Researcher: How does a helical minibinder hold a site where cysteines and hydrophobic patches sit among charged side chains and exposed backbone? The target is a SUF system NifU family Fe-S cluster assembly protein.

Target sequence: MSNLHDLYQEILLEHNNRPRNFRILEDANRQADGYNPLCGDQITVYLRVEDDVIADAAFQGVGCAISRASASMLTQSVMGQTVAKAEEIFEGFHALITDPDADVDFDLLGDLEVLSGVSAYPTRIKCAVLAWHTLTAAIEGKGDSVTTE

Starting binder: DIREAIREFFEEIFEEMDEAVAELFEIYRELEDDDDDEEDEELQELFGRANDALDFFIILLQSGDGGDFEEIVRIVARIFQLLAELAEELRRRR

In silico complex, binder last:
């Protein structure tokens, strides 16, 4: 078995090659689009929010491996959680990838930890956060597009 | 020491390649042609592959394992090949 970073790579490959909840959600009551103009990443996040709980989450789009894996892990992380919990997860993830010295709760983040290496590469941070900013827009219910600029 | 110096060298290569892909993408956006959908789709796939390779390049750079240098070299070669293909496809459109 390989070292810890080999495991992180394997998890990223799995989410990139077989992204979770990569589909249109026809019964979504929340939706938003996100765009990263630096590399052309474009995603749509779909949610079904019932009584402040994200009952279902899905995404569609085109993008790089980091953006696709981040979106895949997002849907797994927030499925079945309250909106408040999903926001807590995003705050922890954002700290993980924007501050290499941040003290983050890895029990909260789970597989999202595999993206910790992007913190050293500002252009790739935008790839990792695109889905999460799109999630925030979807939760607000405005249907607006967001960008990482 | 020597391992760190090699890692810093590859980080510089990453930055140059990342910049090159971004510059080619900017050119692509300025040249986009609705009448040639098949070539646009091919370019989009090539950019996708290039950005994927750049993503995995940085993931490998975060590893401290000396065996990762062989894989990094393979990814660098892949990105050079993709850059050449992108440049040729964009040149054909001018």
């Amino acid at each position: 078995m390989s070292n810890l970073h080999d495991l992180y790579q394997e998890i990223l490959l799995e989410h990139n090659n077989r992204p979770r909840n990569f589909r249109i959600l026809e019964d979504a009551n929340r939706q938003a689009d996100g765009y990263n103009p630096l590399c052309g990443d474009q995603i749509t996040v779909y949610l079904r929010v019932e009584d402040d709980v994200i009952a279902d989450a899905a995404f569609q789009g085109v993008g790089c491996a980091i953006s696709r894996a981040s979106a895949s892990m997002l849907t797994q992380s927030v499925m079945g959680q309250t909106v408040a919990k999903a926001e807590e997860i995003f705050e922890g993830f954002h700290a993980l990838i924007t501050d290499p010295d941040a003290d983050v709760d890895f029990d909260l983040l789970g597989d999202l930890e595999v993206l910790s290496g992007v913190s050293a590469y500002p252009t790739r941070i935008k790839c990792a956060v695109l889905a999460w900013h799109t999630l925030t827009a979807a939760i607000e219910g405005k249907g607006d597009s967001v960008t990482t600029e | 020491d020597i391992r760190e110096a090699i890692r810093e060298f590859f980080e510089e290569i990453f930055e140059e390649m990342d910049e090159a892909v971004a510059e080619l993408f900017e050119i692509y956006r300025e040249l986009e042609d609705d009448d040639d959908d098949e070539e646009d789709e091919e370019l989009q796939e090539l950019f996708g592959r290039a950005n994927d390779a750049l993503d995995f390049f940085i993931i490998l750079l975060q590893s401290g394992d000396g065996g990762d240098f062989e894989e990094i070299v393979r990814i660098v070669a892949r990105i050079f090949q993709l850059l050449a293909e992108l440049a040729e496809e964009l040149r054909r459109r001018r």

Modeller: It has to cover the nonpolar surface while giving buried polar groups partners. All structures and binding effects here are computed, not measured, and may be mistaken.

Researcher: The first round is N51M, in the binder's second helix. What happens?

Modeller: Asn51 hydrogen-bonds to target Arg124, and with the replacement computed binding goes down. Methionine rests against target Cys39, which probably does not repay the lost bond.

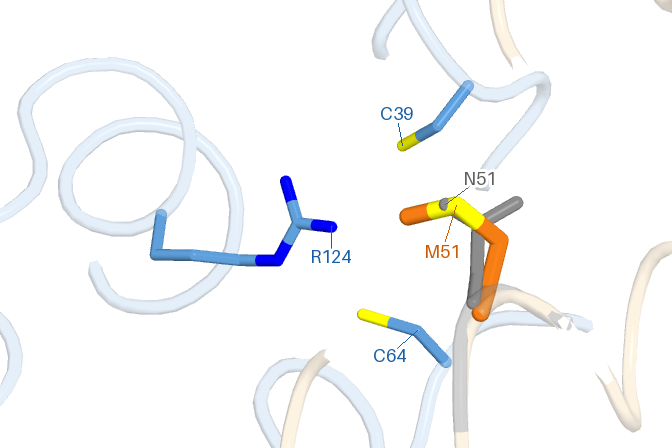
N51M near target Cys39, Cys64 and Arg124, with the old side chain gray, the new one orange and target residues blue. Only one of the repeated predictions is pictured each time, with dashes for its possible hydrogen bonds; the text follows the consensus of the predictions, so the two can differ.

Researcher: And F14K/F25I, in the first helix?

Modeller: Phe14 lies against target Tyr121 and Arg124, and Phe25 against target Cys39 and Gly40. The variant ranks far worse, with no reliable placement on the target. Losing both rings may cost too much packing, and lysine could repel that arginine.

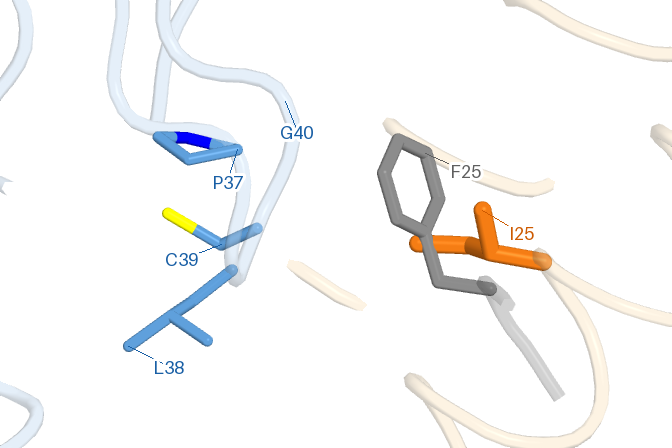
F25I, laid onto the earlier pose, with target Pro37, Leu38, Cys39 and Gly40.

Researcher: What about R29M/S63N?

Modeller: Arg29 grazes target Pro37, while Ser63, in a loop, touches target His5. The calculation disfavors the pair. Asparagine keeps the histidine contact, methionine finds no lasting partner, and binder Phe25 loses target Cys39, which may contribute.

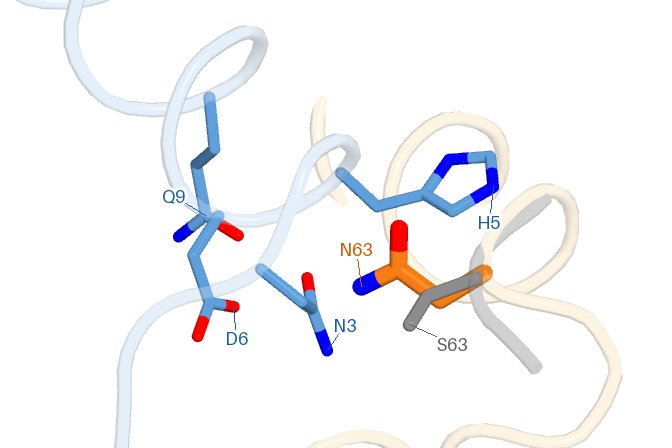
S63N with target Asn3, His5, Asp6 and Gln9.

Researcher: How does G48R/D52N/F56L/L60Y fare?

Modeller: In the second helix, Gly48 has no stable contact, and Asp52 bonds to the target's Ala65 backbone and pairs with its Arg68. Phe56 covers target Gln9, Leu12, Leu13 and Ala65, and Leu60 brushes that glutamine. This ranks better and becomes the running best.

The pose shifts. Arg48 meets target Val62, Asn52 keeps the backbone bond and adds target Cys64, Leu56 retains only Ala65, and Tyr60 covers target Gln9 and Leu13. Moving the aromatic bulk a turn along may seat the helix better, but no replacement can be credited alone.

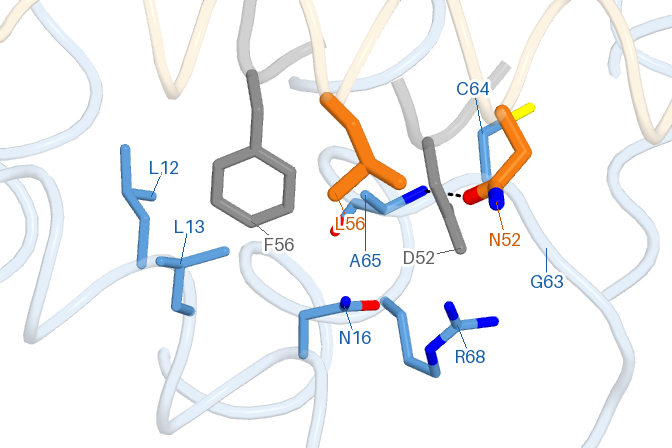
F56L and D52N with target Leu12, Leu13, Cys64, Ala65 and Arg68.

Researcher: Does Y28Q matter?

Modeller: Tyr28, in the first helix, has no regular target contact, and computed binding is essentially unchanged. Glutamine makes none either, so the running best stays.

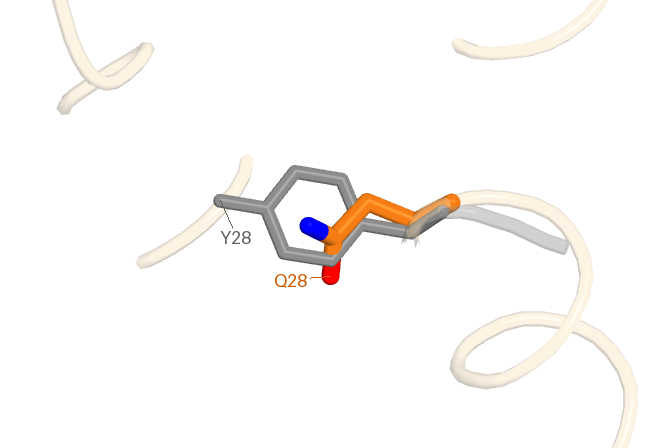
Y28Q, with no target residue near enough to draw.

Researcher: What does D55S do?

Modeller: Asp55, in the second helix, packs against target Cys64, Ala65 and Ile66, bonds to the backbone of the latter two, and forms a salt bridge with target Arg124. The serine variant is predicted to bind more tightly and is carried forward. Ser55 still touches Cys64 and Ile66 and hydrogen-bonds to Arg124. Burying a carboxylate means stripping away its water, so a small neutral hydroxyl may fill this spot more cheaply.

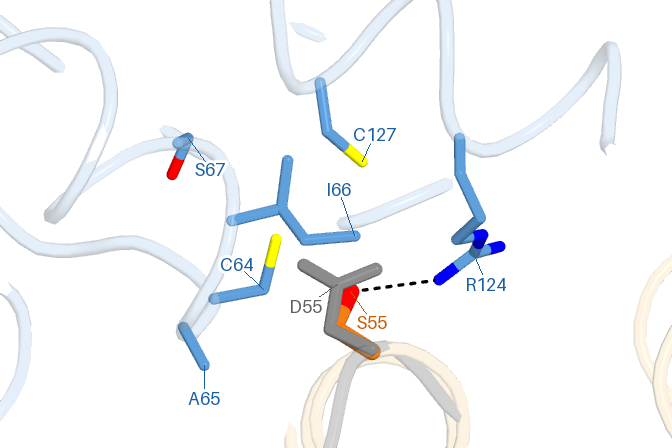
D55S with target Cys64, Ala65, Ile66 and Arg124.

Researcher: And D18Y/R48E?

Modeller: Asp18, in the first helix, hydrogen-bonds to target Thr123 and pairs with target Arg124, while Arg48 now rests on target Gly40. Computed binding goes down sharply. Tyrosine only packs against the threonine, glutamate has no dependable contact, and binder Asn51 loses its bond to the target's Leu38 backbone. The missing salt bridge is a plausible cause, though not an isolated one.

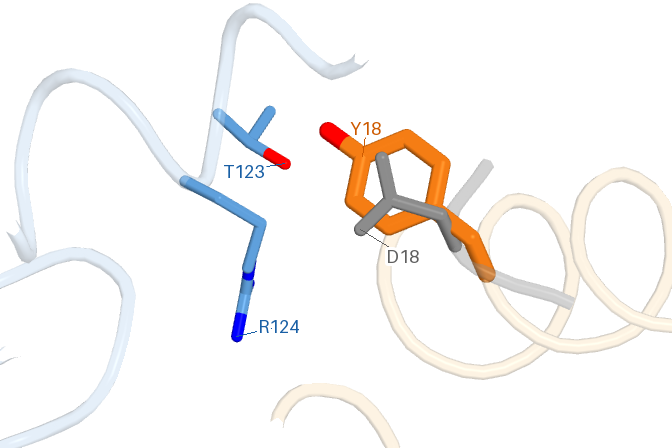
D18Y with target Thr123 and Arg124.

Researcher: What about F47I/N52K?

Modeller: Phe47 has no steady target partner, whereas Asn52 touches target Cys64 and bonds to the Ala65 backbone. This is a poorer predicted binder. Ile47 stays out of contact, and lysine keeps the cysteine but loses the bond, which binder Ser55 takes up. Binder Asn51 again loses target Leu38. A short hydrogen-bonding side chain may suit position 52 better.

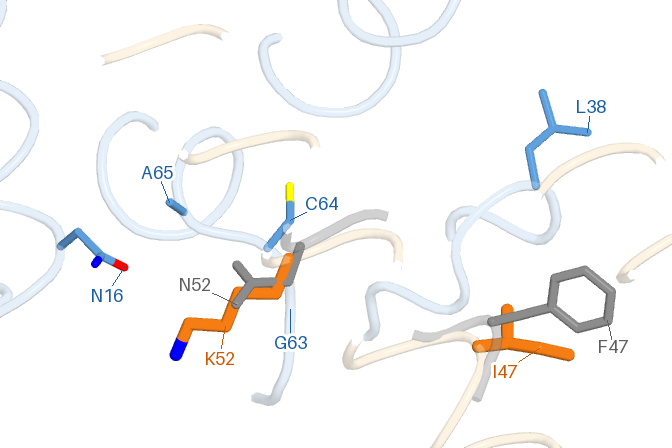
N52K and F47I with target Leu38, Gly63, Cys64 and Ala65.

Researcher: How about L54V/I58V/Y60N/S63P?

Modeller: Leu54 skims target Arg124, and Ile58 sits against target Ile66, Tyr121 and Arg124. Tyr60 covers target Gln9 and Leu13, and Ser63 now bonds to target Asp6. The set ranks worse. Val54 packs against the arginine and Val58 keeps the same partners, but Asn60 hardly reaches the glutamine, and Pro63 trades the hydrogen bond for contact with target His5. Losing the tyrosine's coverage is one likely cost.

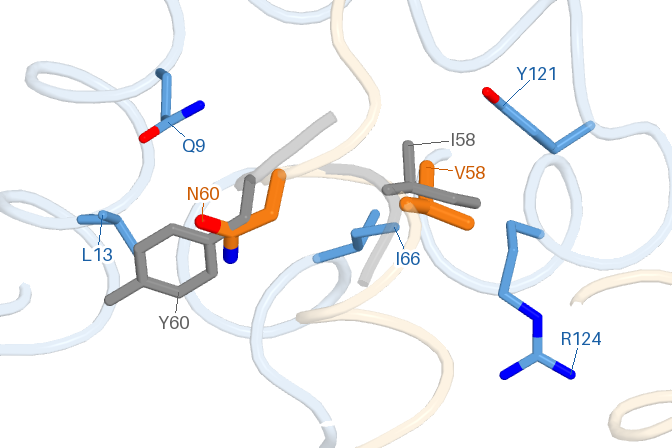
I58V and Y60N with target Gln9, Leu13, Ile66, Tyr121 and Arg124.

Researcher: And Q62M/S63G?

Modeller: Gln62, ending the second helix, lightly contacts target His5, Tyr8, Leu12 and Val114, and Ser63 has its bond to target Asp6. The ranking hardly moves, so neither is kept. Methionine packs against target Gly117 and Val118, while glycine gives up the bond. The effects may cancel, or both may be minor.

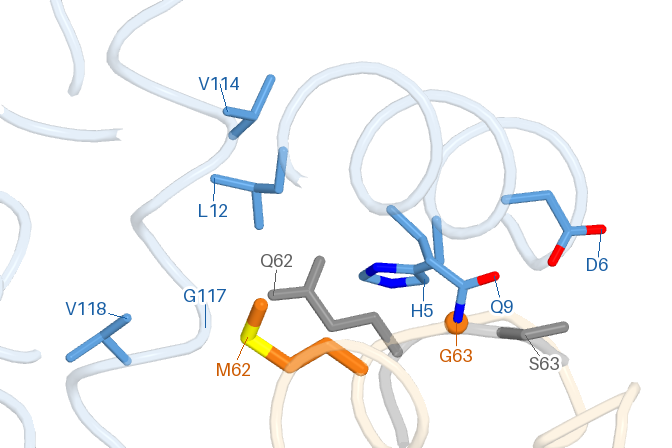
Q62M and S63G with target His5, Asp6, Gly117 and Val118.

Researcher: What comes of A53D/I58V?

Modeller: Ala53, in the second helix, has no stable target contact, and Ile58 touches target Ile66, Tyr121 and Arg124. Computed binding goes up, making this the running best. Aspartate gains no partner and valine keeps the same ones, so the contacts do not explain it. I58V also appeared in a disfavored set, and its own contribution is unknown.

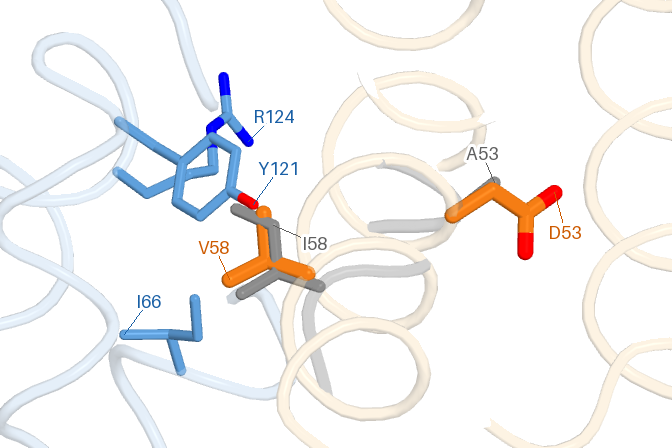
I58V and A53D with target Ile66, Tyr121 and Arg124.

Researcher: And F14E/D18S/R29S/S55A?

Modeller: Phe14, Asp18 and Ser55 all engage target Arg124, and Arg29 now pairs with target Glu149. The variant is predicted to bind more weakly. Glu14 forms a salt bridge to Arg124 and Ser18 a hydrogen bond, but Ala55 only packs against target residues 64 to 66, and Ser29 loses its partner. The new ion pair apparently cannot offset the combined losses.

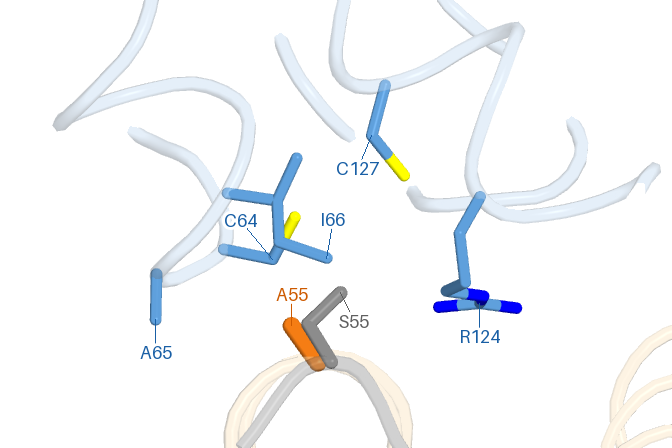
S55A with target Cys64, Ala65, Ile66 and Arg124.

Researcher: What about L54M?

Modeller: Leu54 now packs against target Arg124. The replacement ranks about the same and is not adopted. Methionine only brushes the arginine, suggesting that this contact contributes little.

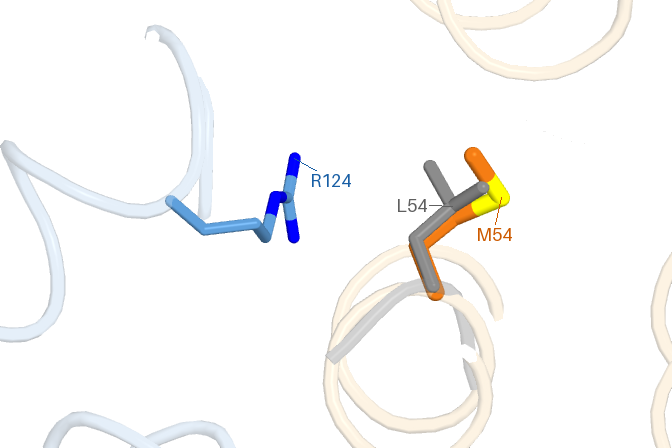
L54M with target Arg124.

Researcher: And the loop replacements S63G/D68N?

Modeller: Ser63 bonds to target Asp6, while Asp68 has no lasting contact. The calculation shows no real preference, and the running best stands. Asn68 bonds to target Gln9, and the backbone of binder Gly64 bonds to Asp6, perhaps standing in for the serine.

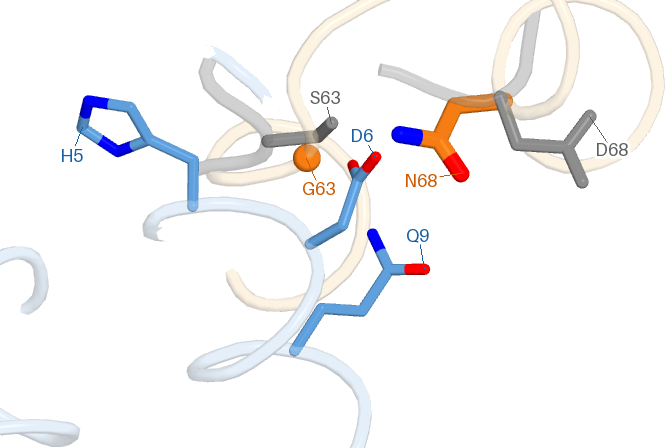
S63G and D68N with target His5, Asp6 and Gln9.

Researcher: How does I13F/Q62M do?

Modeller: Ile13, in the first helix, has no regular target contact, and Gln62 grazes target His5 and Gly117. The pair is disfavored by the calculation. Methionine again meets target Gly117 and Val118, but the binder's Arg29 salt bridge and Asn51 bond to target Leu38 disappear. Since Q62M was tolerated alongside S63G, the bulkier Phe13, still off the target, may be disturbing the binder's own packing.

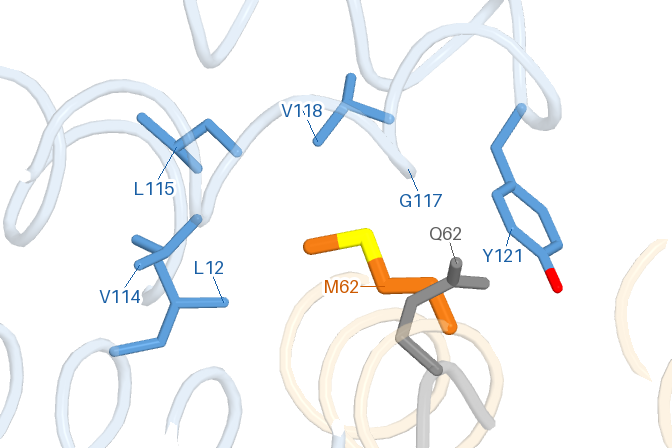
Q62M with target Val114, Gly117, Val118 and Tyr121.

Researcher: What about D68N alone?

Modeller: Asp68 lacks a steady partner, and computed binding stays level, so the replacement is not kept. Asparagine again bonds to target Gln9, but a bond at the rim may be worth little more than one to water.

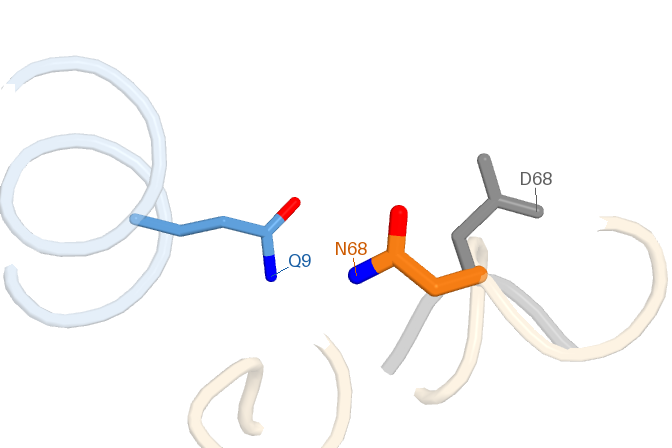
D68N with target Gln9.

Researcher: And N52H/S55W/S63N/D65V?

Modeller: Asn52 and Ser55 sit against target Cys64, Ser63 bonds to target Asp6, and Asp65 lies near that same negative charge. This is a much poorer predicted binder, with no trustworthy pose. Tryptophan probably cannot fit where serine sat, though the other replacements may share the blame.

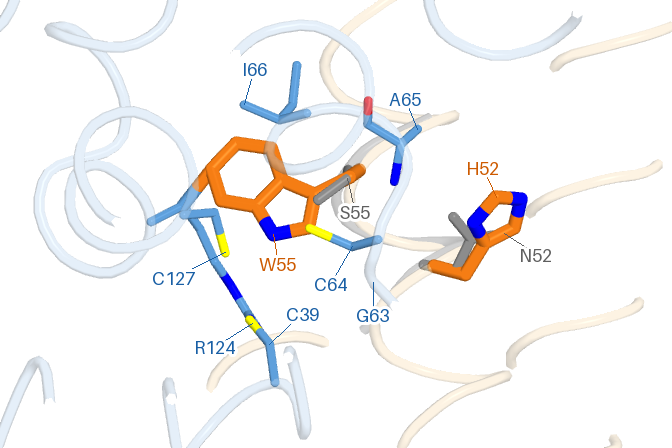
S55W and N52H with target Cys64, Ala65, Ile66 and Arg124.

Researcher: What happens with D18Q/N51Q/S55M/Y60L?

Modeller: Asp18, Asn51 and Ser55 all bond to target Arg124, and Tyr60 covers target Gln9 and Leu13. The variant ranks far worse, and its placement is uncertain. Lengthening all three polar partners, while removing a charge and a hydroxyl, plausibly breaks the network around the arginine.

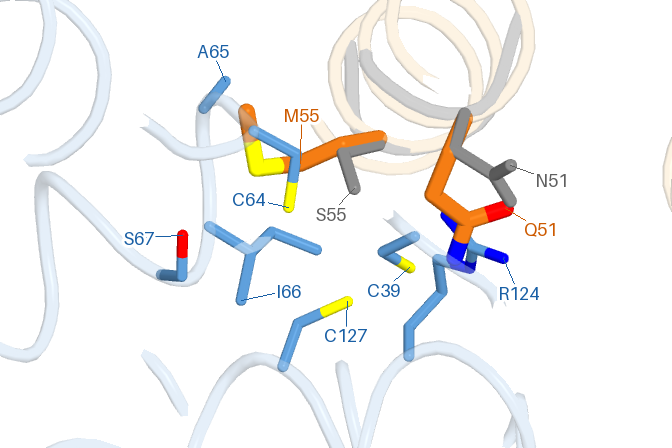
S55M and N51Q, laid onto the earlier pose, with target Cys39, Cys64, Ile66 and Arg124.

Researcher: Which design is best overall?

Modeller: The one carrying G48R/D52N/A53D/D55S/F56L/I58V/L60Y. It ranks far better than the start, with a confidently predicted interface.

Final binder: DIREAIREFFEEIFEEMDEAVAELFEIYRELEDDDDDEEDEELQELFRRANNDLSLFVIYLQSGDGGDFEEIVRIVARIFQLLAELAEELRRRR

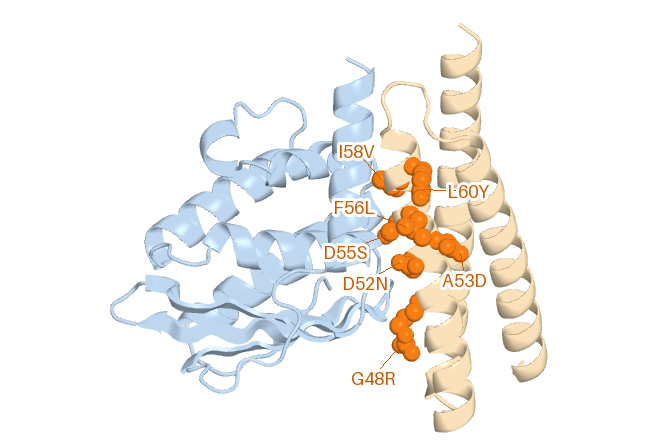
The final complex, with the target pale blue, the binder pale orange and side chains that differ from the start as orange spheres.

Researcher: So what does this target want?

Modeller: The predictions favor surrounding target Arg124 with an aromatic ring at binder position 14, a carboxylate at 18, a short amide at 51 and a small hydroxyl at 55. Single replacements support the last two, while the others rest on combined changes.

The favored design also uses Asn52 to bond to the target's Ala65 backbone. Its Leu56, Val58, Ile59 and Tyr60 cover the patch around target Leu12, Leu13, Ala65 and Ile66, while Phe25 covers target Pro37 and Leu38.

The calculation argues against burying a charge at binder position 55 and, less directly, against bulk there or removing the rings at 14, 25 and 60. Extra contacts from binder positions 62 and 68 bring no evident predicted gain.